User: The target is an AMP-binding enzyme C-terminal domain-containing protein from Protostomia.

Target sequence: MDKDGYLYFIGREKEMIIRGGVNIYPVEIKKTIVEHPSVAEAQVFSVPDDRHDEEICAWIKLKLNAPPCQAEDIKKFLADKLAFFKIPKHIRFVDQFITTTTGKVQKFKLYQVMANELKEAKK

Starting antibody Fv, numbered sequentially along each chain: VH: QVQLQESGPGLVKPSQTLSLSCTVSGGSISSRGSTWSWIRQYPGKGLEWIGYITYRGKTNYNPSLKSRITISQHTSENQFSLKLNSVTVADTAVYYCARPSDSPSAAGALAIWGQGTMVTVSS VL: QSVLTQPPSASGSPGQSVTISCTGTSSNIGSQNIASWYQHHPGKAPKLIISEVSYRPSGVPDRFSGSKSGNTASLTVSGLQAEDEAEYYCSSLDSSFNNVFGGGTKLTVL

Predicted structure:
Amino acid sequence: MDKDGYLYFIGREKEMIIRGGVNIYPVEIKKTIVEHPSVAEAQVFSVPDDRHDEEICAWIKLKLNAPPCQAEDIKKFLADKLAFFKIPKHIRFVDQFITTTTGKVQKFKLYQVMANELKEAKK
Amino acid sequence: QVQLQESGPGLVKPSQTLSLSCTVSGGSISSRGSTWSWIRQYPGKGLEWIGYITYRGKTNYNPSLKSRITISQHTSENQFSLKLNSVTVADTAVYYCARPSDSPSAAGALAIWGQGTMVTVSS
Amino acid sequence: QSVLTQPPSASGSPGQSVTISCTGTSSNIGSQNIASWYQHHPGKAPKLIISEVSYRPSGVPDRFSGSKSGNTASLTVSGLQAEDEAEYYCSSLDSSFNNVFGGGTKLTVL
Repeated sequence: MDKDGYLYFIGREKEMIIRGGVNIYPVEIKKTIVEHPSVAEAQVFSVPDDRHDEEICAWIKLKLNAPPCQAEDIKKFLADKLAFFKIPKHIRFVDQFITTTTGKVQKFKLYQVMANELKEAKK
Repeated sequence: QVQLQESGPGLVKPSQTLSLSCTVSGGSISSRGSTWSWIRQYPGKGLEWIGYITYRGKTNYNPSLKSRITISQHTSENQFSLKLNSVTVADTAVYYCARPSDSPSAAGALAIWGQGTMVTVSS
Repeated sequence: QSVLTQPPSASGSPGQSVTISCTGTSSNIGSQNIASWYQHHPGKAPKLIISEVSYRPSGVPDRFSGSKSGNTASLTVSGLQAEDEAEYYCSSLDSSFNNVFGGGTKLTVL
């Protein structure tokens, strides 16, 4: 994660993603993801993208004993409910989120993990 | 409340470059989340999207016009501009600048428009 | 050629309802919730009247409504009034975030 990514993330604490010139609000996407019967919890945030400035990333915790669920299952579910530019490009399933000692999800750390992985994948 | 006003020459000769400016008032062109668009309307015909520039300077252009378009930010004047190269009579149109609303329900739609400026391409 | 297809004209008498269609593809209108409608009176700027298929911005009369079925978005104007006489344009984003517009429909109030 470079200096621009860090500064950009801090300025976005009002929870808005800018993808392809469109202002997108993660809370709308998060609320829709958790309507999926297999989803227990979701976190939605942006990562840097060469084509669209930012891309939408979702980390999803499934319910205990949920049936197998792939990223495409979530994308198909969302396609019936959200405009195409609100559908996350990057979806990850997790057992637990990175949290503070009081249990608050550390979204900036999720951003850092995801941005680094995408950077490494381009090498 | 944000307002937009187009300015530029009303007459341009064929093969020359059309240059227009859009002055932004009631807001900053550099505000995070702002996207600034150019649209035109042919005489007696429909609207055509030309392109946009984001607050970070990222552009997206109509593929049919892309080779002839440059959209630029001019932060010190609180303006953005359109240059259209190698104009012909087919480029005669009313040119509008516009931007989206910040409202989540209006995402992807152009809520705020300038009054438009007529440009005639003629010898 | 417009990417989105609209009838070139429509008409109705005061008090009637008129529906204007806008047909695109699965990559624009067919995508969930991305159709918009603009009203354009001669000599004025276009005005956004419907966004995301059916949302009506504040200040737009409730006689304007939008819907979508498959690749076709529809604008319905009920209780027609003389001031509704204007050009109406549909719009969408395609999968590359390009704005696309319909060719426009001239609505005449008889």

Expert: All structures and binding effects here are computed, not measured, and reflect how a prediction model judges the interface.

User: Heavy Arg56 grazes target Tyr8, Asp53 and Glu54, and light Gln32 grazes Ala83 and Phe84. What do heavy R56K and light Q32L do?

Expert: Predicted affinity is about the same, so the start remains the working design. Lys56 makes no lasting contact, Leu32 stays peripheral, and heavy Lys58 trades packing for a salt bridge with target Asp53.

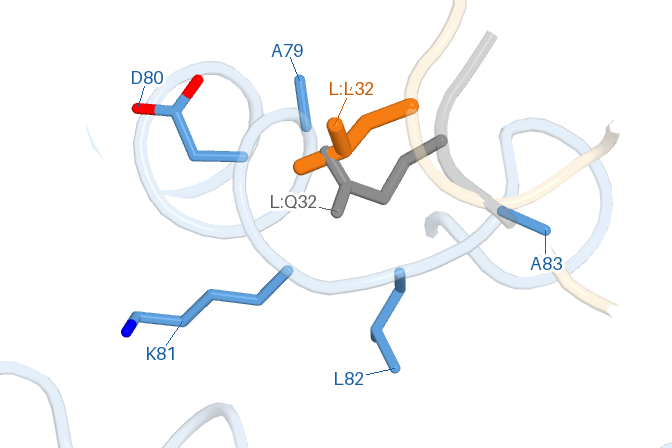
Light Q32L beside target Ala79 to Ala83, with the old side chain gray, the new one orange and target residues blue. Throughout, dashed lines are the polar contacts of just the one model drawn; the text counts only contacts that most of the models share.

User: Heavy Pro104 rests on target Tyr25, and light Ile34 on Ala83, Phe84 and Phe85. What about heavy P104R with light I34G?

Expert: Predicted affinity hardly moves, and neither is kept. Both positions lose their contacts, which suggests that this packing is dispensable.

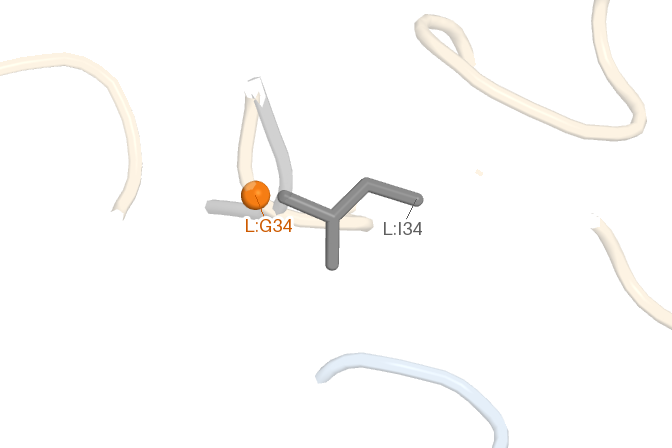
Light I34G, with the old binder laid onto the new pose and no target residue near enough to draw.

User: Next come heavy R56F, heavy D102T and light D94M. Besides Arg56's glancing contacts, Asp102's backbone hydrogen-bonds to target Tyr25, and Asp94 brushes Phe84.

Expert: The variant is computed to be neutral and is set aside. Phe56 lies against target Asp53, while Met94 still only brushes Phe84. Thr102 keeps the Tyr25 bond, as a backbone interaction allows.

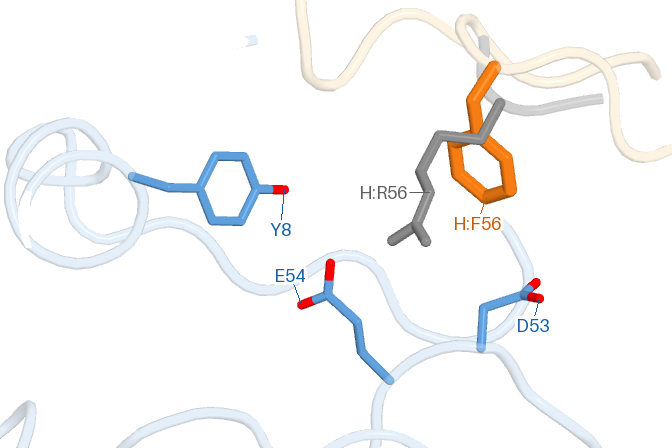
Heavy R56F with target Tyr8, Asp53 and Glu54.

User: And heavy R56I, at that same edge, with light S95V, where serine skims target Phe84?

Expert: Predicted affinity is essentially unchanged, as is the working design. Ile56 just reaches target Asp53, and Val95 skims Arg51. Heavy 56 has accepted charged, aromatic and aliphatic replacements, so it probably contributes little.

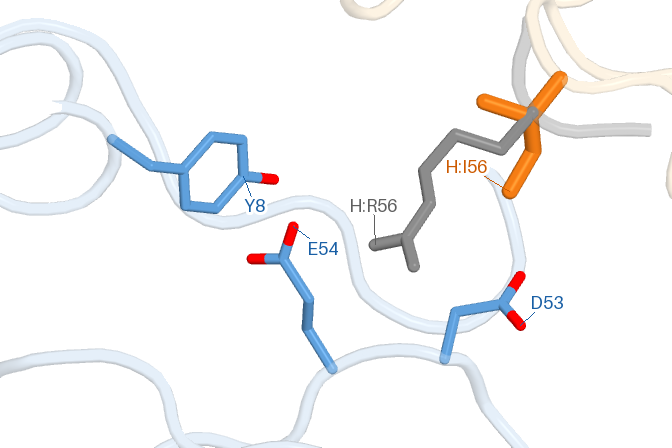
Heavy R56I with target Tyr8, Asp53 and Glu54.

User: What about heavy P104L, on target Tyr25, with light Q32F and N33V? Gln32 grazes Ala83 and Phe84, and Asn33 grazes Lys81 and Ala83.

Expert: There is no clear shift in predicted affinity, and nothing carries forward. Leu104 keeps the Tyr25 contact, Phe32 spreads over target Asp80 to Ala83, and Val33 has no stable partner. The added contact brings no net benefit.

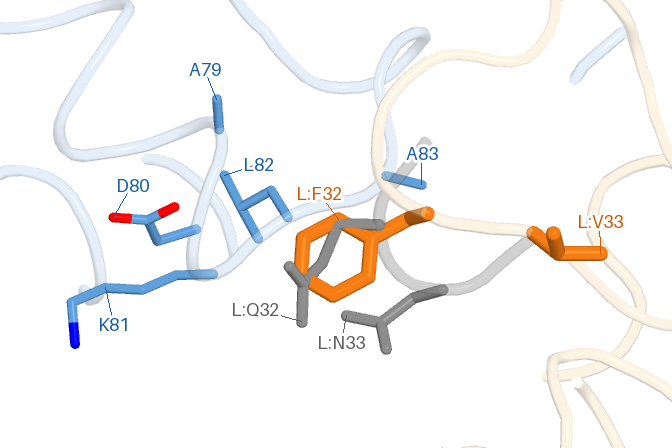
Light Q32F and N33V beside target Ala79 to Ala83.

User: Consider heavy R32K, heavy A107T and light E52L. Arg32 lies against target Arg12 and Ile18 and hydrogen-bonds to the Met16 backbone. Ala107 touches Phe85, and Glu52 salt-bridges to Lys86 near Glu28.

Expert: Predicted affinity stays level, so the start stands. Lys32 only grazes target Lys14 and Met16, Thr107 still meets Phe85, and Leu52 loses the salt bridge. Relief of like-charge repulsion near Arg12 and Glu28 may offset these losses, as may new bonds from light Ser31 and Gln32 to the Phe84 and Phe85 backbone.

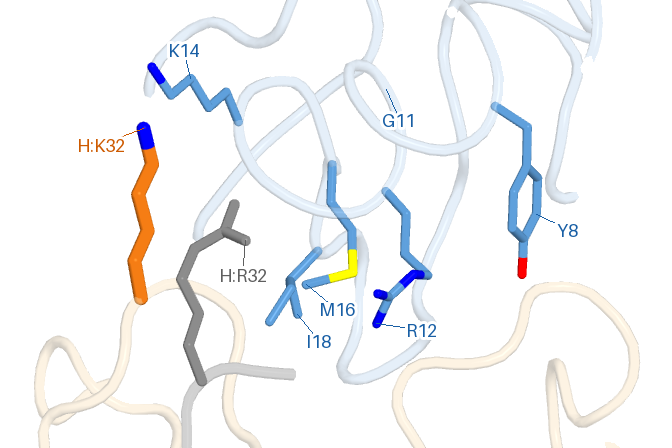
Heavy R32K with target residues including Arg12, Lys14, Met16 and Ile18.

User: Light Phe97 sits among target Arg19, Gly20, Val22, His52, Phe84 and Phe85. What if light F97H joins light Q32Y, near Phe84, and heavy D102V, at the Tyr25 bond?

Expert: Predicted affinity is lower, and the variant is dropped. The antibody cannot be placed reliably, so its contacts are unknown. Polar histidine may suit that largely hydrophobic pocket poorly, but the other substitutions could contribute.

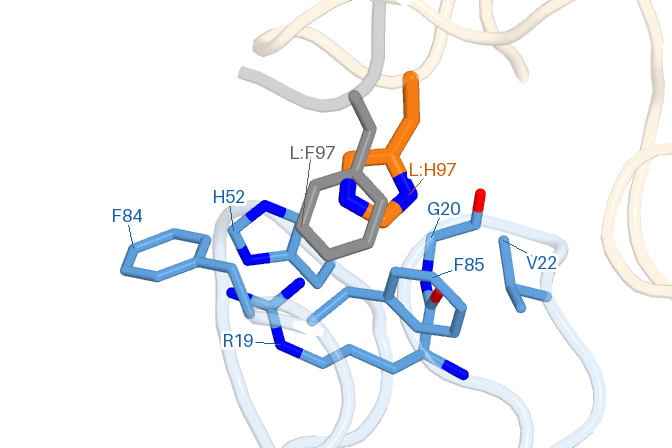
Light F97H with target Arg19, Gly20, Val22, His52, Phe84 and Phe85.

User: How about light F97A in that pocket, light D94A beside target Phe84, and heavy D102Q at Tyr25?

Expert: This is computed to be unfavorable and is not kept. The binding mode is again uncertain. Alanine would leave most of the ring's space empty, a plausible cause, though it is not tested alone.

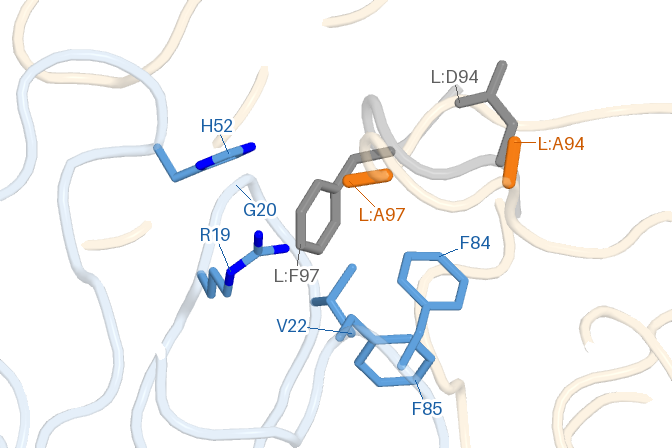
Light F97A and D94A with target Arg19, Gly20, Val22, His52, Phe84 and Phe85.

User: Now heavy G33W, Y52G and T54K. Gly33's backbone bonds to target Asn23, Tyr52 covers Gly20 and Gly21 and bonds to the Gly20 backbone, and Thr54 skims Gly21 and Asp53.

Expert: Predicted affinity decreases sharply, leaving the working design as it was. No dependable complex emerges. The target's glycine turn permits a close approach, which tryptophan could obstruct, while removing tyrosine would strip away its cover. The effects cannot be separated.

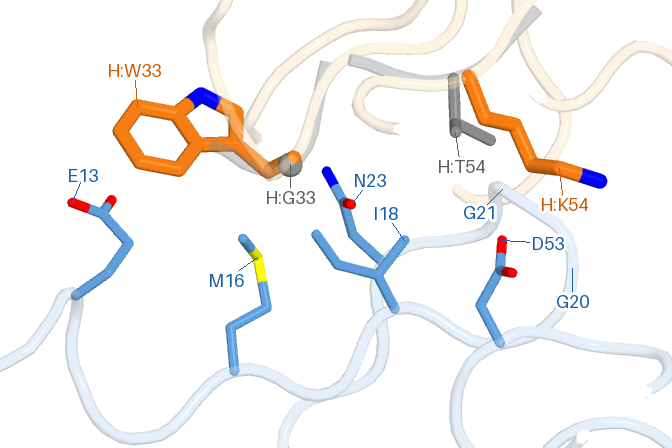
Heavy G33W and T54K with target residues including Gly20, Gly21, Asn23 and Asp53.

User: What follows from heavy A107N, heavy G108D and light F97I? Ala107 meets target Phe85, Gly108 brushes Val22, and Phe97 fills its pocket.

Expert: Predicted affinity is much lower, and these are discarded. With no trustworthy structure, reasons are tentative. Branched isoleucine may not replace a flat ring, and aspartate would bring charge beside hydrophobic Val22.

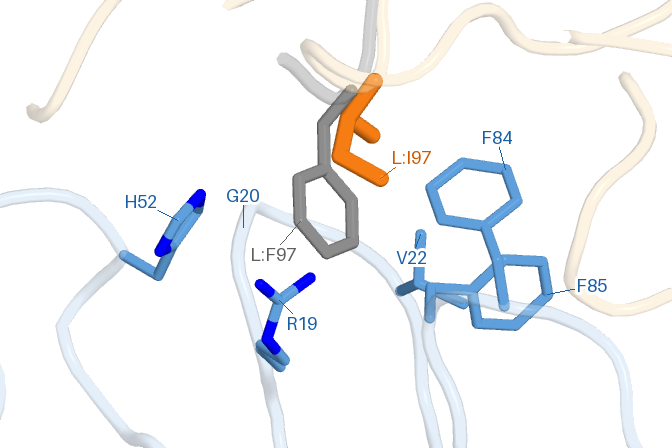
Light F97I with target Arg19, Gly20, Val22, His52, Phe84 and Phe85.

User: Heavy Pro100 has no lasting target contact, while Ala107 touches Phe85. What do heavy P100M and A107S do?

Expert: Predicted affinity increases greatly, and this becomes the working design. Met100 reaches target Val22, while Ser107 keeps Phe85 and hydrogen-bonds to the Asn23 backbone. Heavy Arg32 also gains contact with Tyr8, and heavy Lys58 salt-bridges to Asp53. A flexible nonpolar chain and a small hydroxyl seem well matched to this strand, though neither can take sole credit.

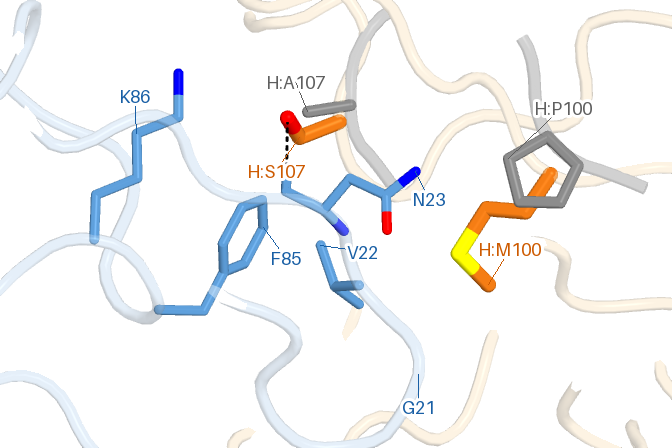
Heavy A107S and P100M with target Gly21, Val22, Asn23, Phe85 and Lys86.

User: From there, what about heavy M100L, heavy D102S and light Q32L? Met100 contacts target Val22, Asp102 bonds to Tyr25, and Gln32 now lies against Phe84 with a backbone-to-backbone bond.

Expert: Predicted affinity holds steady, and none is adopted. Ser102 and Leu32 preserve their positions' contacts. Leu100 only grazes target Gly21 and Val22, so methionine's closer fit may not be essential.

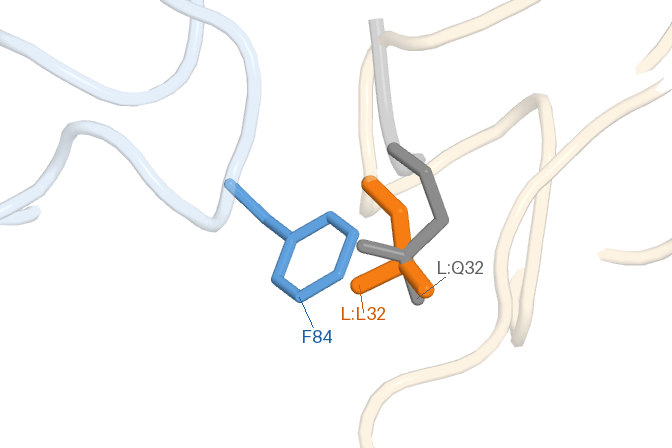
Light Q32L with target Phe84.

User: And heavy P104D with light F97G? Pro104 rests on target Tyr25 with a backbone bond to Lys86, and Phe97 contacts Arg19, Val22, His52 and Phe85.

Expert: The pair is computed to be strongly unfavorable and is left behind. Asp104 retains both contacts, whereas Gly97 abandons the pocket and merely brushes target Phe84. The missing ring is the likelier cause, consistent with every other variant that replaces Phe97.

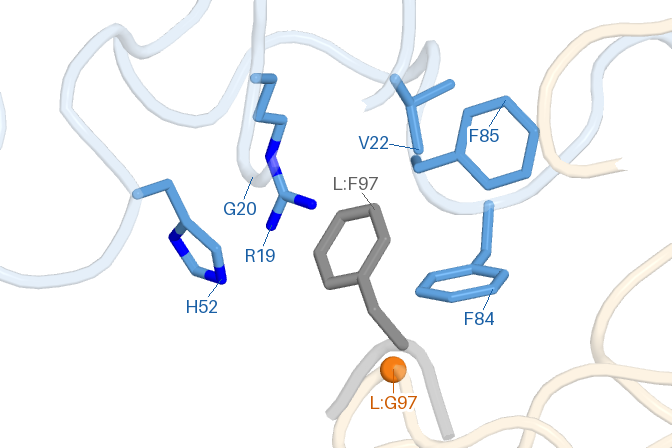
Light F97G with target Arg19, Gly20, Val22, His52, Phe84 and Phe85.

User: Take heavy S103L, heavy S105R and light I34T. Ser103 skims target Tyr25, Ser105 has no regular partner, and Ile34 lies on Phe84 and Phe85.

Expert: Predicted affinity is higher, and all three enter the working design. Arg105 salt-bridges to target Glu28, though near the like charge of Lys86. Thr34 keeps both rings and adds Ala83, while Leu103 still only skims Tyr25. The charge pair and the wider helix contact are plausible contributors, but neither is isolated.

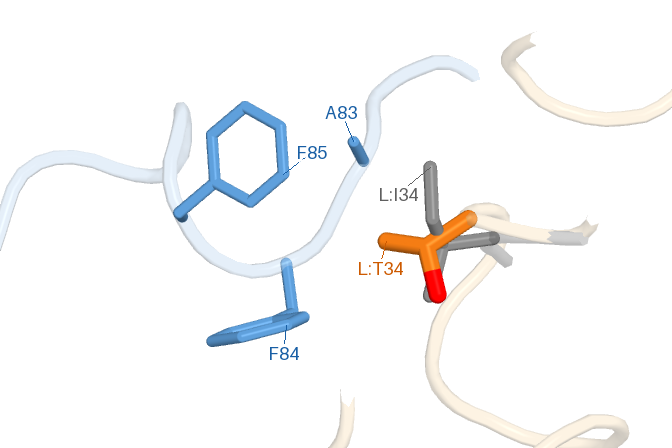
Light I34T with target Ala83, Phe84 and Phe85.

User: What about heavy P104I, light Q32L and light N99F? Pro104 touches target Tyr25, Gln32 touches and bonds to Phe84, and Asn99 makes no consistent contact.

Expert: Predicted affinity increases, and these are carried forward. Ile104 spans target Tyr25 and Glu28, Leu32 keeps the same contacts, and Phe99 stays clear of the target. Isoleucine's broader reach may help, but heavy Ser107 and light Leu93 lose some packing, so contacts explain the gain only partly.

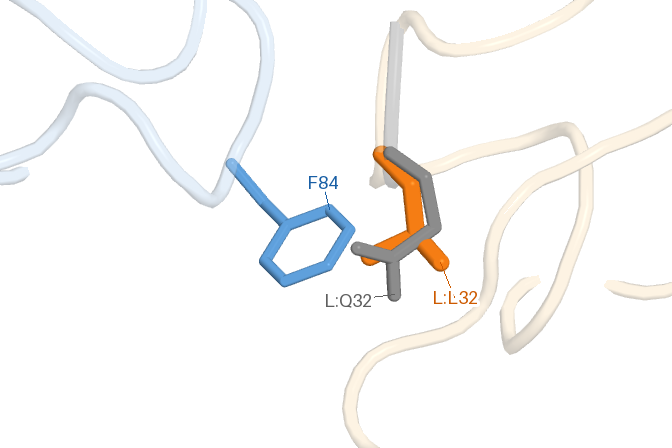
Light Q32L with target Phe84.

User: Which design is best overall?

Expert: This last one, with heavy P100M, S103L, P104I, S105R and A107S, and light Q32L, I34T and N99F. Its predicted affinity is far higher than the start's, and its interface is modelled with confidence.

Final sequence: VH: QVQLQESGPGLVKPSQTLSLSCTVSGGSISSRGSTWSWIRQYPGKGLEWIGYITYRGKTNYNPSLKSRITISQHTSENQFSLKLNSVTVADTAVYYCARMSDLIRASGALAIWGQGTMVTVSS VL: QSVLTQPPSASGSPGQSVTISCTGTSSNIGSLNTASWYQHHPGKAPKLIISEVSYRPSGVPDRFSGSKSGNTASLTVSGLQAEDEAEYYCSSLDSSFNFVFGGGTKLTVL

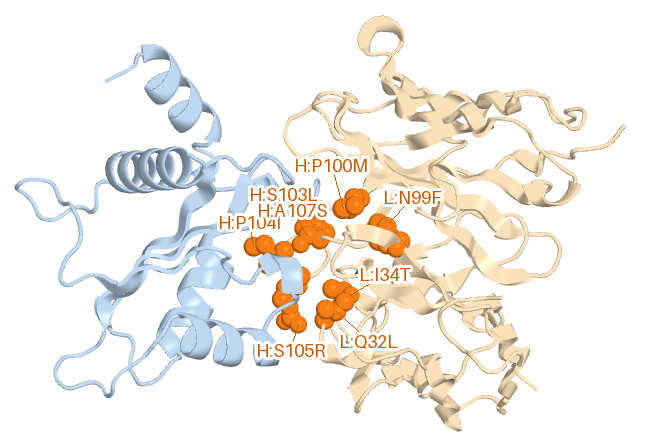
The whole final complex, with the target pale blue, the binder pale orange and side chains that differ from the start as orange spheres.

User: What does this target want from a binder?

Expert: The predictions favor phenylalanine at light 97, between the target's Arg19 to Val22 turn, His52, Phe84 and Phe85. Every variant replacing it has lower predicted affinity, although each carries other substitutions. Light Leu32, Thr34 and Leu93 complete the cover of the two target phenylalanines.

Along target Gly20 to Tyr25, they favor a close fit with backbone hydrogen bonds: heavy Gly33, Thr35, Tyr52 and a small hydroxyl at 107, plus a nonpolar side chain at heavy 100. Heavy 102 bonds through its backbone and tolerates serine or threonine, while isoleucine suits heavy 104.

At the rim, heavy Lys58 pairs with target Asp53, and light Glu52 with Lys86, though the latter appears expendable. Heavy Arg105's bridge to Glu28 is not a steady feature of the final model, and varying heavy 56 shows no benefit. The predictions argue against emptying the light 97 pocket and, more tentatively, against bulk at heavy 33, losing heavy Tyr52 or placing charge beside target Val22.